Side-chain chemistry of a minibinder against a bacterial Hpt domain-containing protein

The target, an Hpt domain-containing protein: MENPIASSIQHVNRARLDEIGMGDPAFTAEIIEIMLEDGATRVKNIRAACNSGFFEEAGKLAHSLKGAALNVGASELANLCAVIDETVRKRGLPCPDELVGSIEKEFTIVADELNKIKCELSA

The starting minibinder, 88 residues long: SEVEEAIEEAYNFSYAEELEKEFEENGASDELEDAVSQEVFYNKLMKARAKMIFSKEVPEEEKEPVKEAFEEKNKFLEELEDEVLSAN

In silico complex, binder last:
Amino acid sequence: MENPIASSIQHVNRARLDEIGMGDPAFTAEIIEIMLEDGATRVKNIRAACNSGFFEEAGKLAHSLKGAALNVGASELANLCAVIDETVRKRGLPCPDELVGSIEKEFTIVADELNKIKCELSA
Amino acid sequence: SEVEEAIEEAYNFSYAEELEKEFEENGASDELEDAVSQEVFYNKLMKARAKMIFSKEVPEEEKEPVKEAFEEKNKFLEELEDEVLSAN
């Protein structure tokens, strides 16, 4: 049995998501679909760039994902993206494998919450 | 599609992406880079919103919030562009 306390942590700010959806459930659901597809692609590309040693590219991808995360109220994901971008662009350091893993894990949590919200909007 | 092409012709959805590239190349403050990055994704959302609204036969009043959002976005992007040009 999974730990229900851990699954109750809110990684998506619902008020922000509702705000950007303009109070329109159909648009909010579309926002979620766009974020799920775009976010998954960006996380995959960040991992690939880091594995290939293309750290500046990983930083640019992370900065882009940060913008998306802030729009949908995913502040923890945005913070992790900012750390990657700072590490590679401002400090000139390699992209840490552990940090990319944290982004993958956080995106999974965000995606699960977004999917749940989308299902509620479709009902 | 024809609807999507007409919307893109009426609204410059690429403006934020152009500014993001310019800010990246010319060095802008973290605050400006963050703002334009958010606007790039927001443009994608607003394009989707326009497609949903303009593909339906709905009253003009239901389209007004989308039009207002585009006008405010363009004004905001113009202010960001002016700030970068003033710094040069």

The site is mostly helical. The target offers a hydrophobic patch around F27, I31 and I34, and a basic region around K66, R89 and K90. Helix 3 of the binder spans both, placing F41 and L45 against the first and D30, E33 and D34 against the second. All structures and outcomes here are computed predictions, and real binding may differ. Each design is made from the best so far, called the reference, which is initially the starting sequence.

In simulations of the complex, the E24->R/Y42->E/L45->K/R49->D variant is predicted to bind less favorably than the reference. No reliable pose emerges, so we reason from the old contacts. Lysine puts a charge where leucine lay against target I31 and I34, and aspartate probably repels target D24, formerly the arginine's salt-bridge partner.

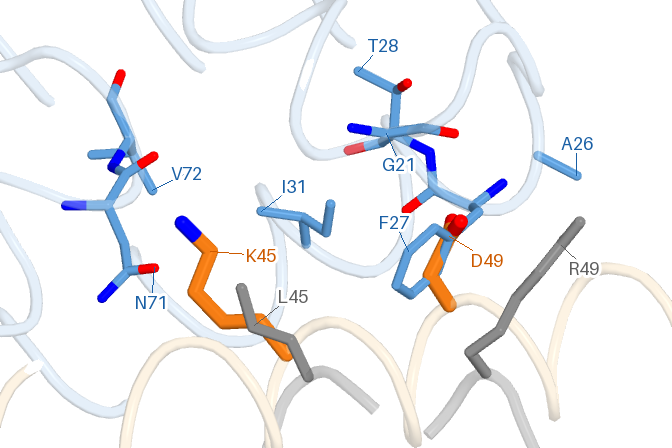
L45->K/R49->D overlaid on the reference pose near target F27 and I31, with old side chains gray, new ones orange and target residues blue. Throughout, dashed lines are the polar contacts of just the one model drawn; a bond that most other predictions lack is treated as absent in the text.

The predicted effect of E20->K/K21->E/Q38->E/A48->V on binding is a large improvement over the reference. Binder E38 keeps the glutamine's contact with target L70 and its backbone hydrogen bond to N71, while valine rests against target E30 and I34, which alanine hardly reached. The helix 2 substitutions make no lasting contact, but binder E33 gains a salt bridge to target K90. All four substitutions are carried forward, with the credit unresolved.

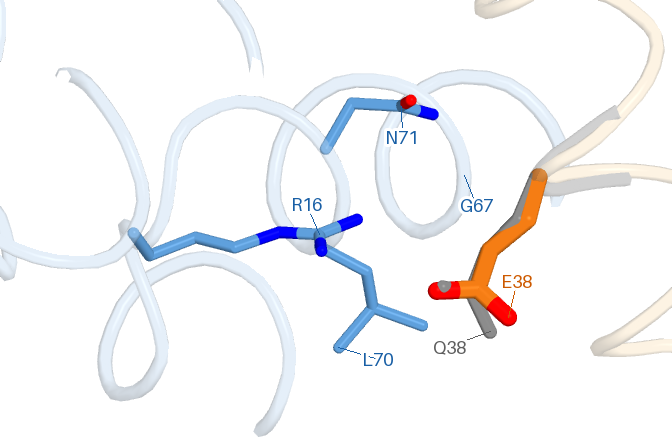
Q38->E with target R16, G67, L70 and N71.

The binder carrying E38->W/F41->H/R49->I/E81->L is computed to bind much less favorably than the reference. Tryptophan reaches target I20, but histidine loses the phenylalanine's contacts with target I34, M35 and D38, suggesting that a smaller, polar ring fills this space poorly. Isoleucine and leucine also give up the salt bridge to target D24 and the hydrogen bond to target S64, respectively.

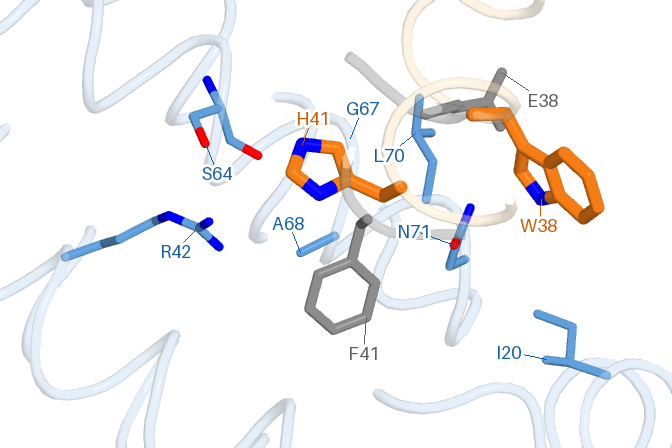
F41->H/E38->W with target I20, A68, L70 and N71.

In simulations, the E33->Q/K44->M/V48->I/L85->A variant is predicted to bind far less favorably than the reference. Its placement is uncertain. Likely costs include the salt bridges from binder E33 to target R89 and K90 and from binder K44 to target D38. On helix 4, alanine removes most of a leucine that lay against target K60, H63 and R89.

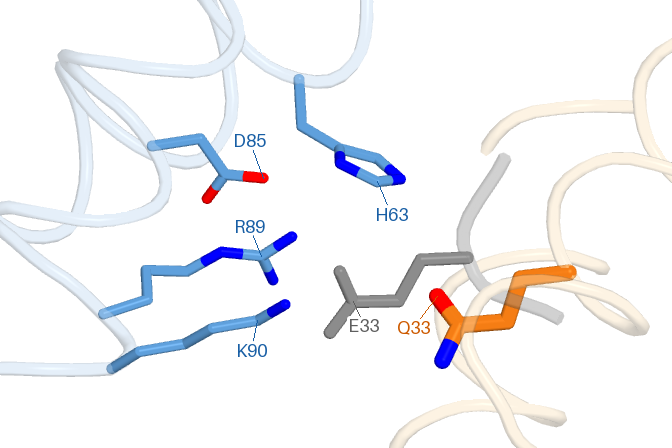
E33->Q with target H63, D85, R89 and K90.

The effect of D30->Q/E33->I/M46->W/E81->T on modelled binding is a large reduction. There is no dependable structure to inspect, but both acids that paired with target K90 are gone. Tryptophan may also crowd target M22 and F27, where flexible methionine fitted.

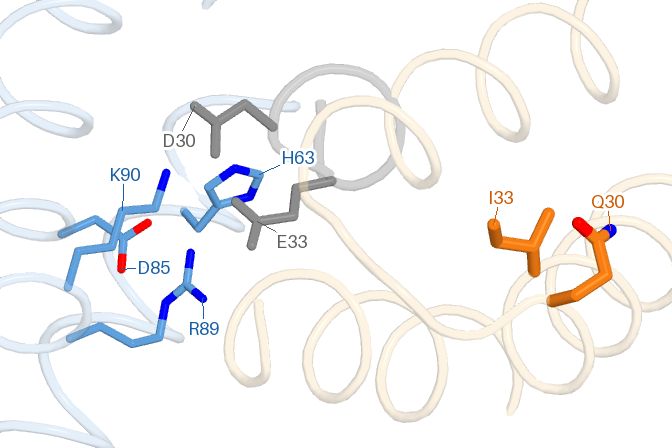
E33->I/D30->Q overlaid on the reference pose near target H63, R89 and K90.

The binder carrying E33->D/E81->D/L85->F is computed to bind much more weakly than the reference. It finds no convincing pose despite keeping every charge, which points to reach and shape. Aspartate is one carbon shorter than glutamate and may fall short of target R89, K90 or S64, while phenylalanine may not fit the leucine's space.

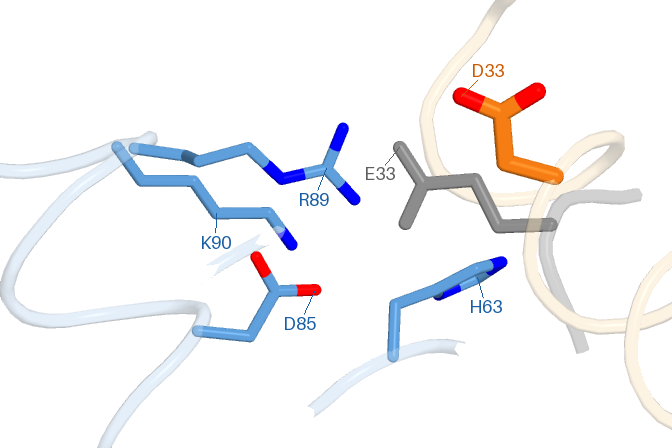
E33->D with target H63, D85, R89 and K90.

From the simulated complex, the D34->N/E38->K/R49->K/D82->N variant is expected to bind less favorably than the reference. Binder N34 retains a hydrogen bond to target K66 in place of a salt bridge, and the bridges to target D24 and K60 disappear. Binder K38 also brings a positive charge close to target R16, so poorer charge matching is a plausible cause.

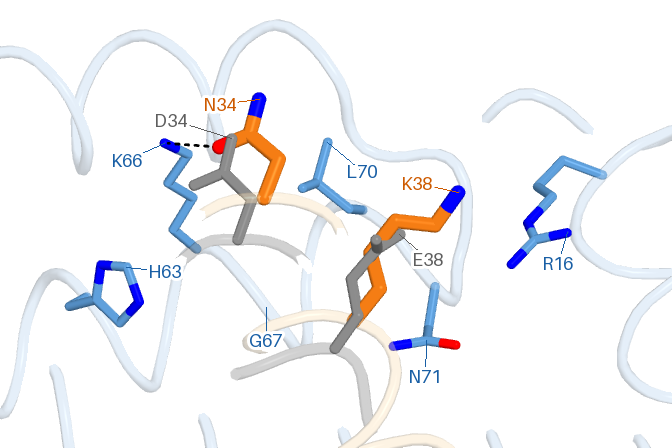
E38->K/D34->N with target R16, H63, K66 and L70.

Judged against the reference, the predicted effect of S37->D/E38->M/L45->F/D82->L is a large loss of binding. Binder F45 adds contacts with target I20, F27 and N71, yet neighboring F41 loses target I34, perhaps through crowding. Salt bridges to target K60 and K90 also go. Extra contact at one position need not improve the whole interface.

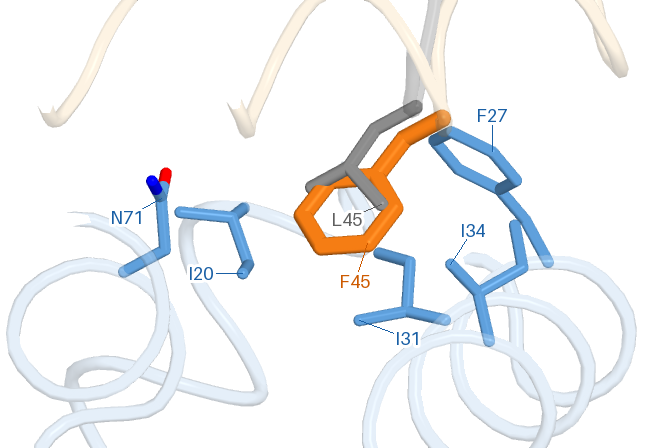
L45->F with target I20, F27, I31, I34 and N71.

The binder carrying E33->D/D34->N/K44->N/L45->F is computed to bind far less favorably than the reference. It cannot be placed with confidence. Neutral asparagines cannot preserve the salt bridges to target K66 and D38, and the shorter acid and bulkier ring may add to the cost.

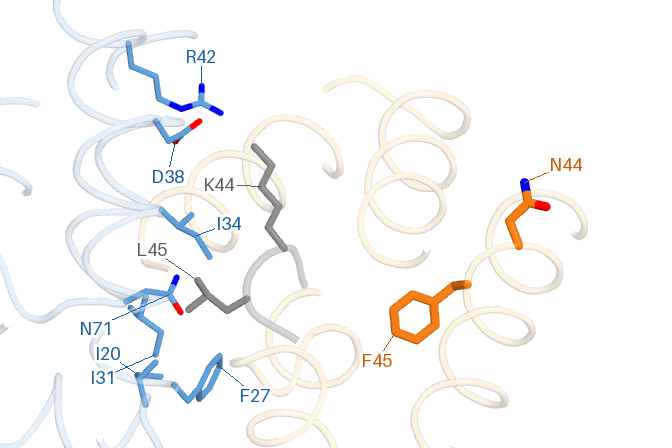
L45->F/K44->N overlaid on the reference pose near target I31, I34, D38 and R42.

In simulations, the K20->E/E38->Q/V48->A variant is predicted to bind much less favorably than the reference. It restores the starting sequence except for binder E21, so that residue alone cannot sustain the earlier gain. Glutamine still contacts target L70 and N71, but alanine withdraws from target E30 and I34, and binder E33 loses its bridge to target K90.

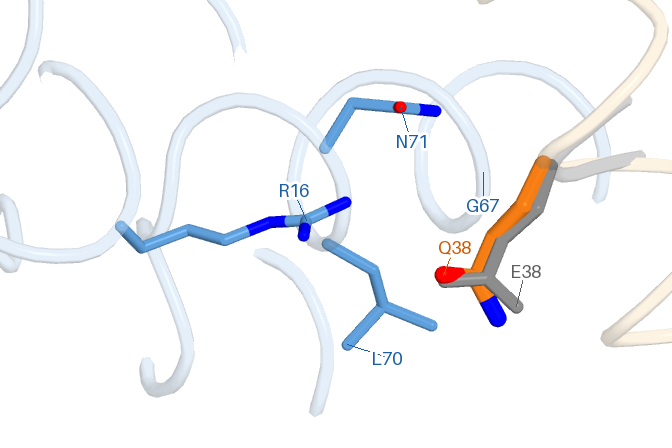
E38->Q with target R16, G67, L70 and N71.

The expected effect of E33->M/Y42->G/R49->K on binding is a reduction. Methionine stays against target H63 but cannot form salt bridges with R89 and K90, and glycine gives up the tyrosine's contact with target I20. Either loss could matter. Lysine preserves the bridge to target D24, though not the contact with M22.

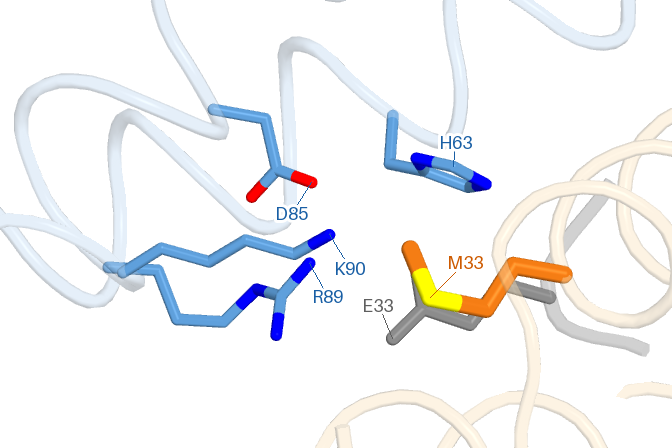
E33->M with target H63, D85, R89 and K90.

The binder carrying E33->N/D34->R/L45->K/L85->I is computed to bind far more weakly than the reference. With no trustworthy pose, we can only infer the mismatches: arginine would face the positive target K66, asparagine lacks the charge to pair with target R89 and K90, and lysine would meet the hydrophobic patch.

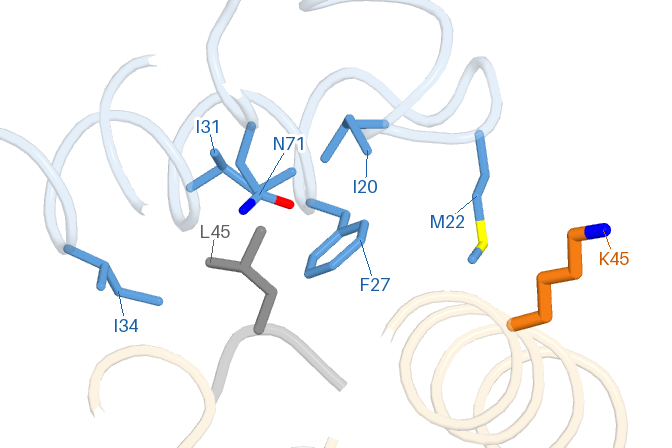
L45->K overlaid on the reference pose near target F27, I31 and I34.

In simulations of the complex, the V48->A/K63->F/E64->K variant is predicted to bind more favorably than the reference. The contacts do not explain this. Alanine only grazes target E30 and I34, the two helix 4 positions make no persistent target contact before or after, and binder R49 loses its bridge to target D24. Valine is evidently dispensable in this combination, and the design becomes the reference.

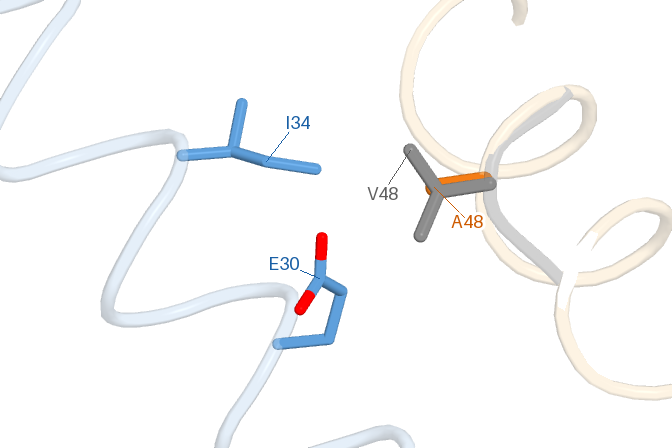
V48->A with target E30 and I34.

Against this reference, the predicted effect of F41->H/Y42->G/L45->V is a large reduction in binding. All three side chains shrink. Histidine loses target I34, M35 and D38, glycine loses target I20, and valine trades target I34 for F27. The hydrophobic center is probably underfilled. A salt bridge that the reference makes between binder E38 and target R16 also disappears.

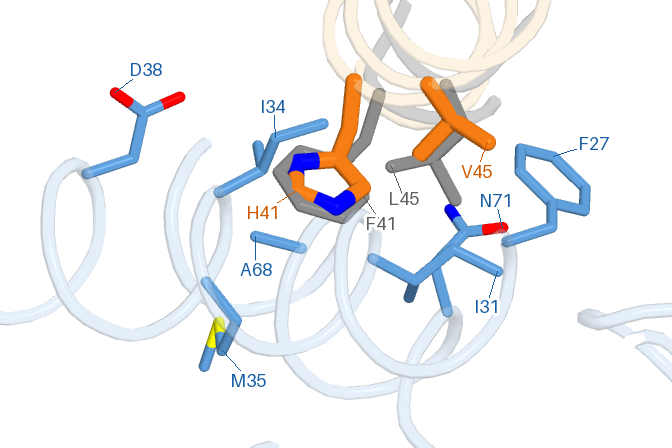
F41->H/L45->V with target F27, I31, I34, M35 and A68.

The binder carrying E33->L/D34->E/E38->K/F41->K is computed to bind much less favorably than the reference. Its pose is unresolved. Lysine at binder position 38 would turn attraction to target R16 into repulsion, lysine at 41 would bury a charge where the ring sat, and leucine cannot pair with target R89 or K90.

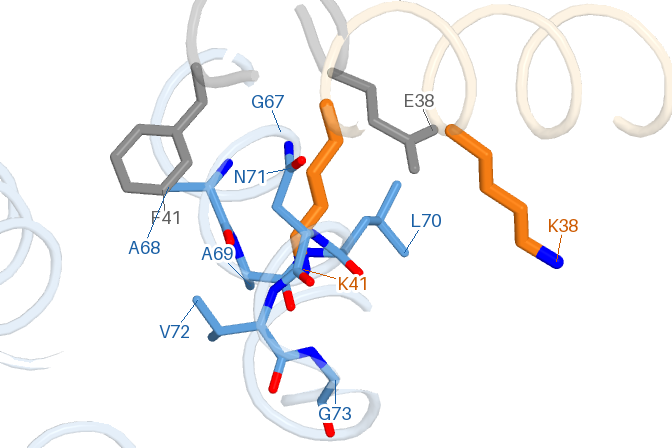
F41->K/E38->K overlaid on the reference pose near target A68, L70 and N71.

The modelled effect of D30->F/L45->F/M52->F/L85->I is a large drop in binding relative to the reference. No reliable complex is obtained. The substitution at binder position 30 removes a partner of target K90, and rigid rings replacing L45 and M52 may fit poorly along target A26, F27, I31 and I34.

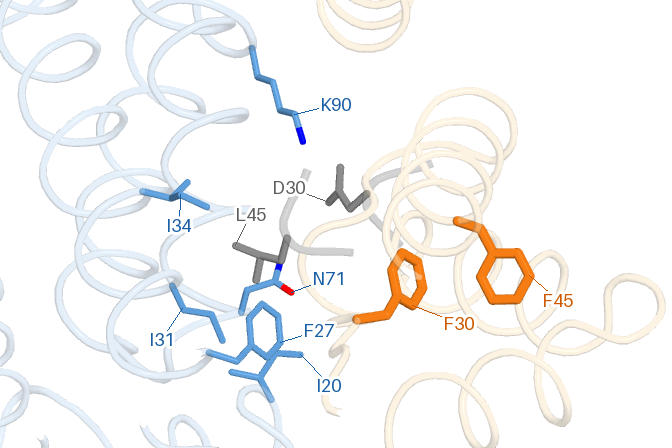
L45->F/D30->F overlaid on the reference pose near target F27, I31, I34 and K90.

The best design overall carries E20->K/K21->E/Q38->E/K63->F/E64->K, with position 48 back at alanine. It is predicted to bind far better than the start, and its interface is modelled with confidence.

Its sequence is: SEVEEAIEEAYNFSYAEELKEEFEENGASDELEDAVSEEVFYNKLMKARAKMIFSKEVPEEEFKPVKEAFEEKNKFLEELEDEVLSAN

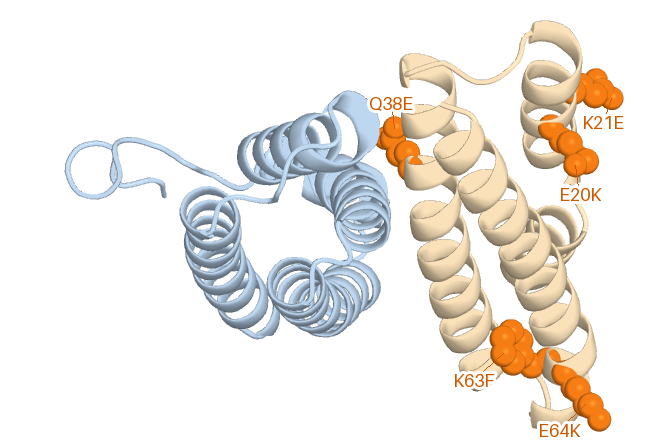
The final complex, with the target pale blue, the binder pale orange and side chains that differ from the start as orange spheres.

What does this target want? Because substitutions come in groups, each positional preference is an inference. The predictions favor a closely fitted hydrophobic center on binder helix 3: phenylalanine at 41 against target I34, M35 and A68, and leucine at 45 against target I31 and I34. Binder Y42, M46, R49 and M52 extend this surface over target I20, M22 and F27, while alanine suffices at 48.

Around that center, the predictions favor acids facing the target's basic residues: binder D30 with target K90, a full-length glutamate at 33 with target R89 and K90, D34 with target K66, and E38 with target R16. Binder helix 4 adds E81 at target S64, D82 at target K60, and L85 against target H63. The predictions disfavor designs that neutralize, reverse or shorten these acids, put charged or polar side chains at binder positions 41 or 45, or exchange L45 for a larger or smaller residue.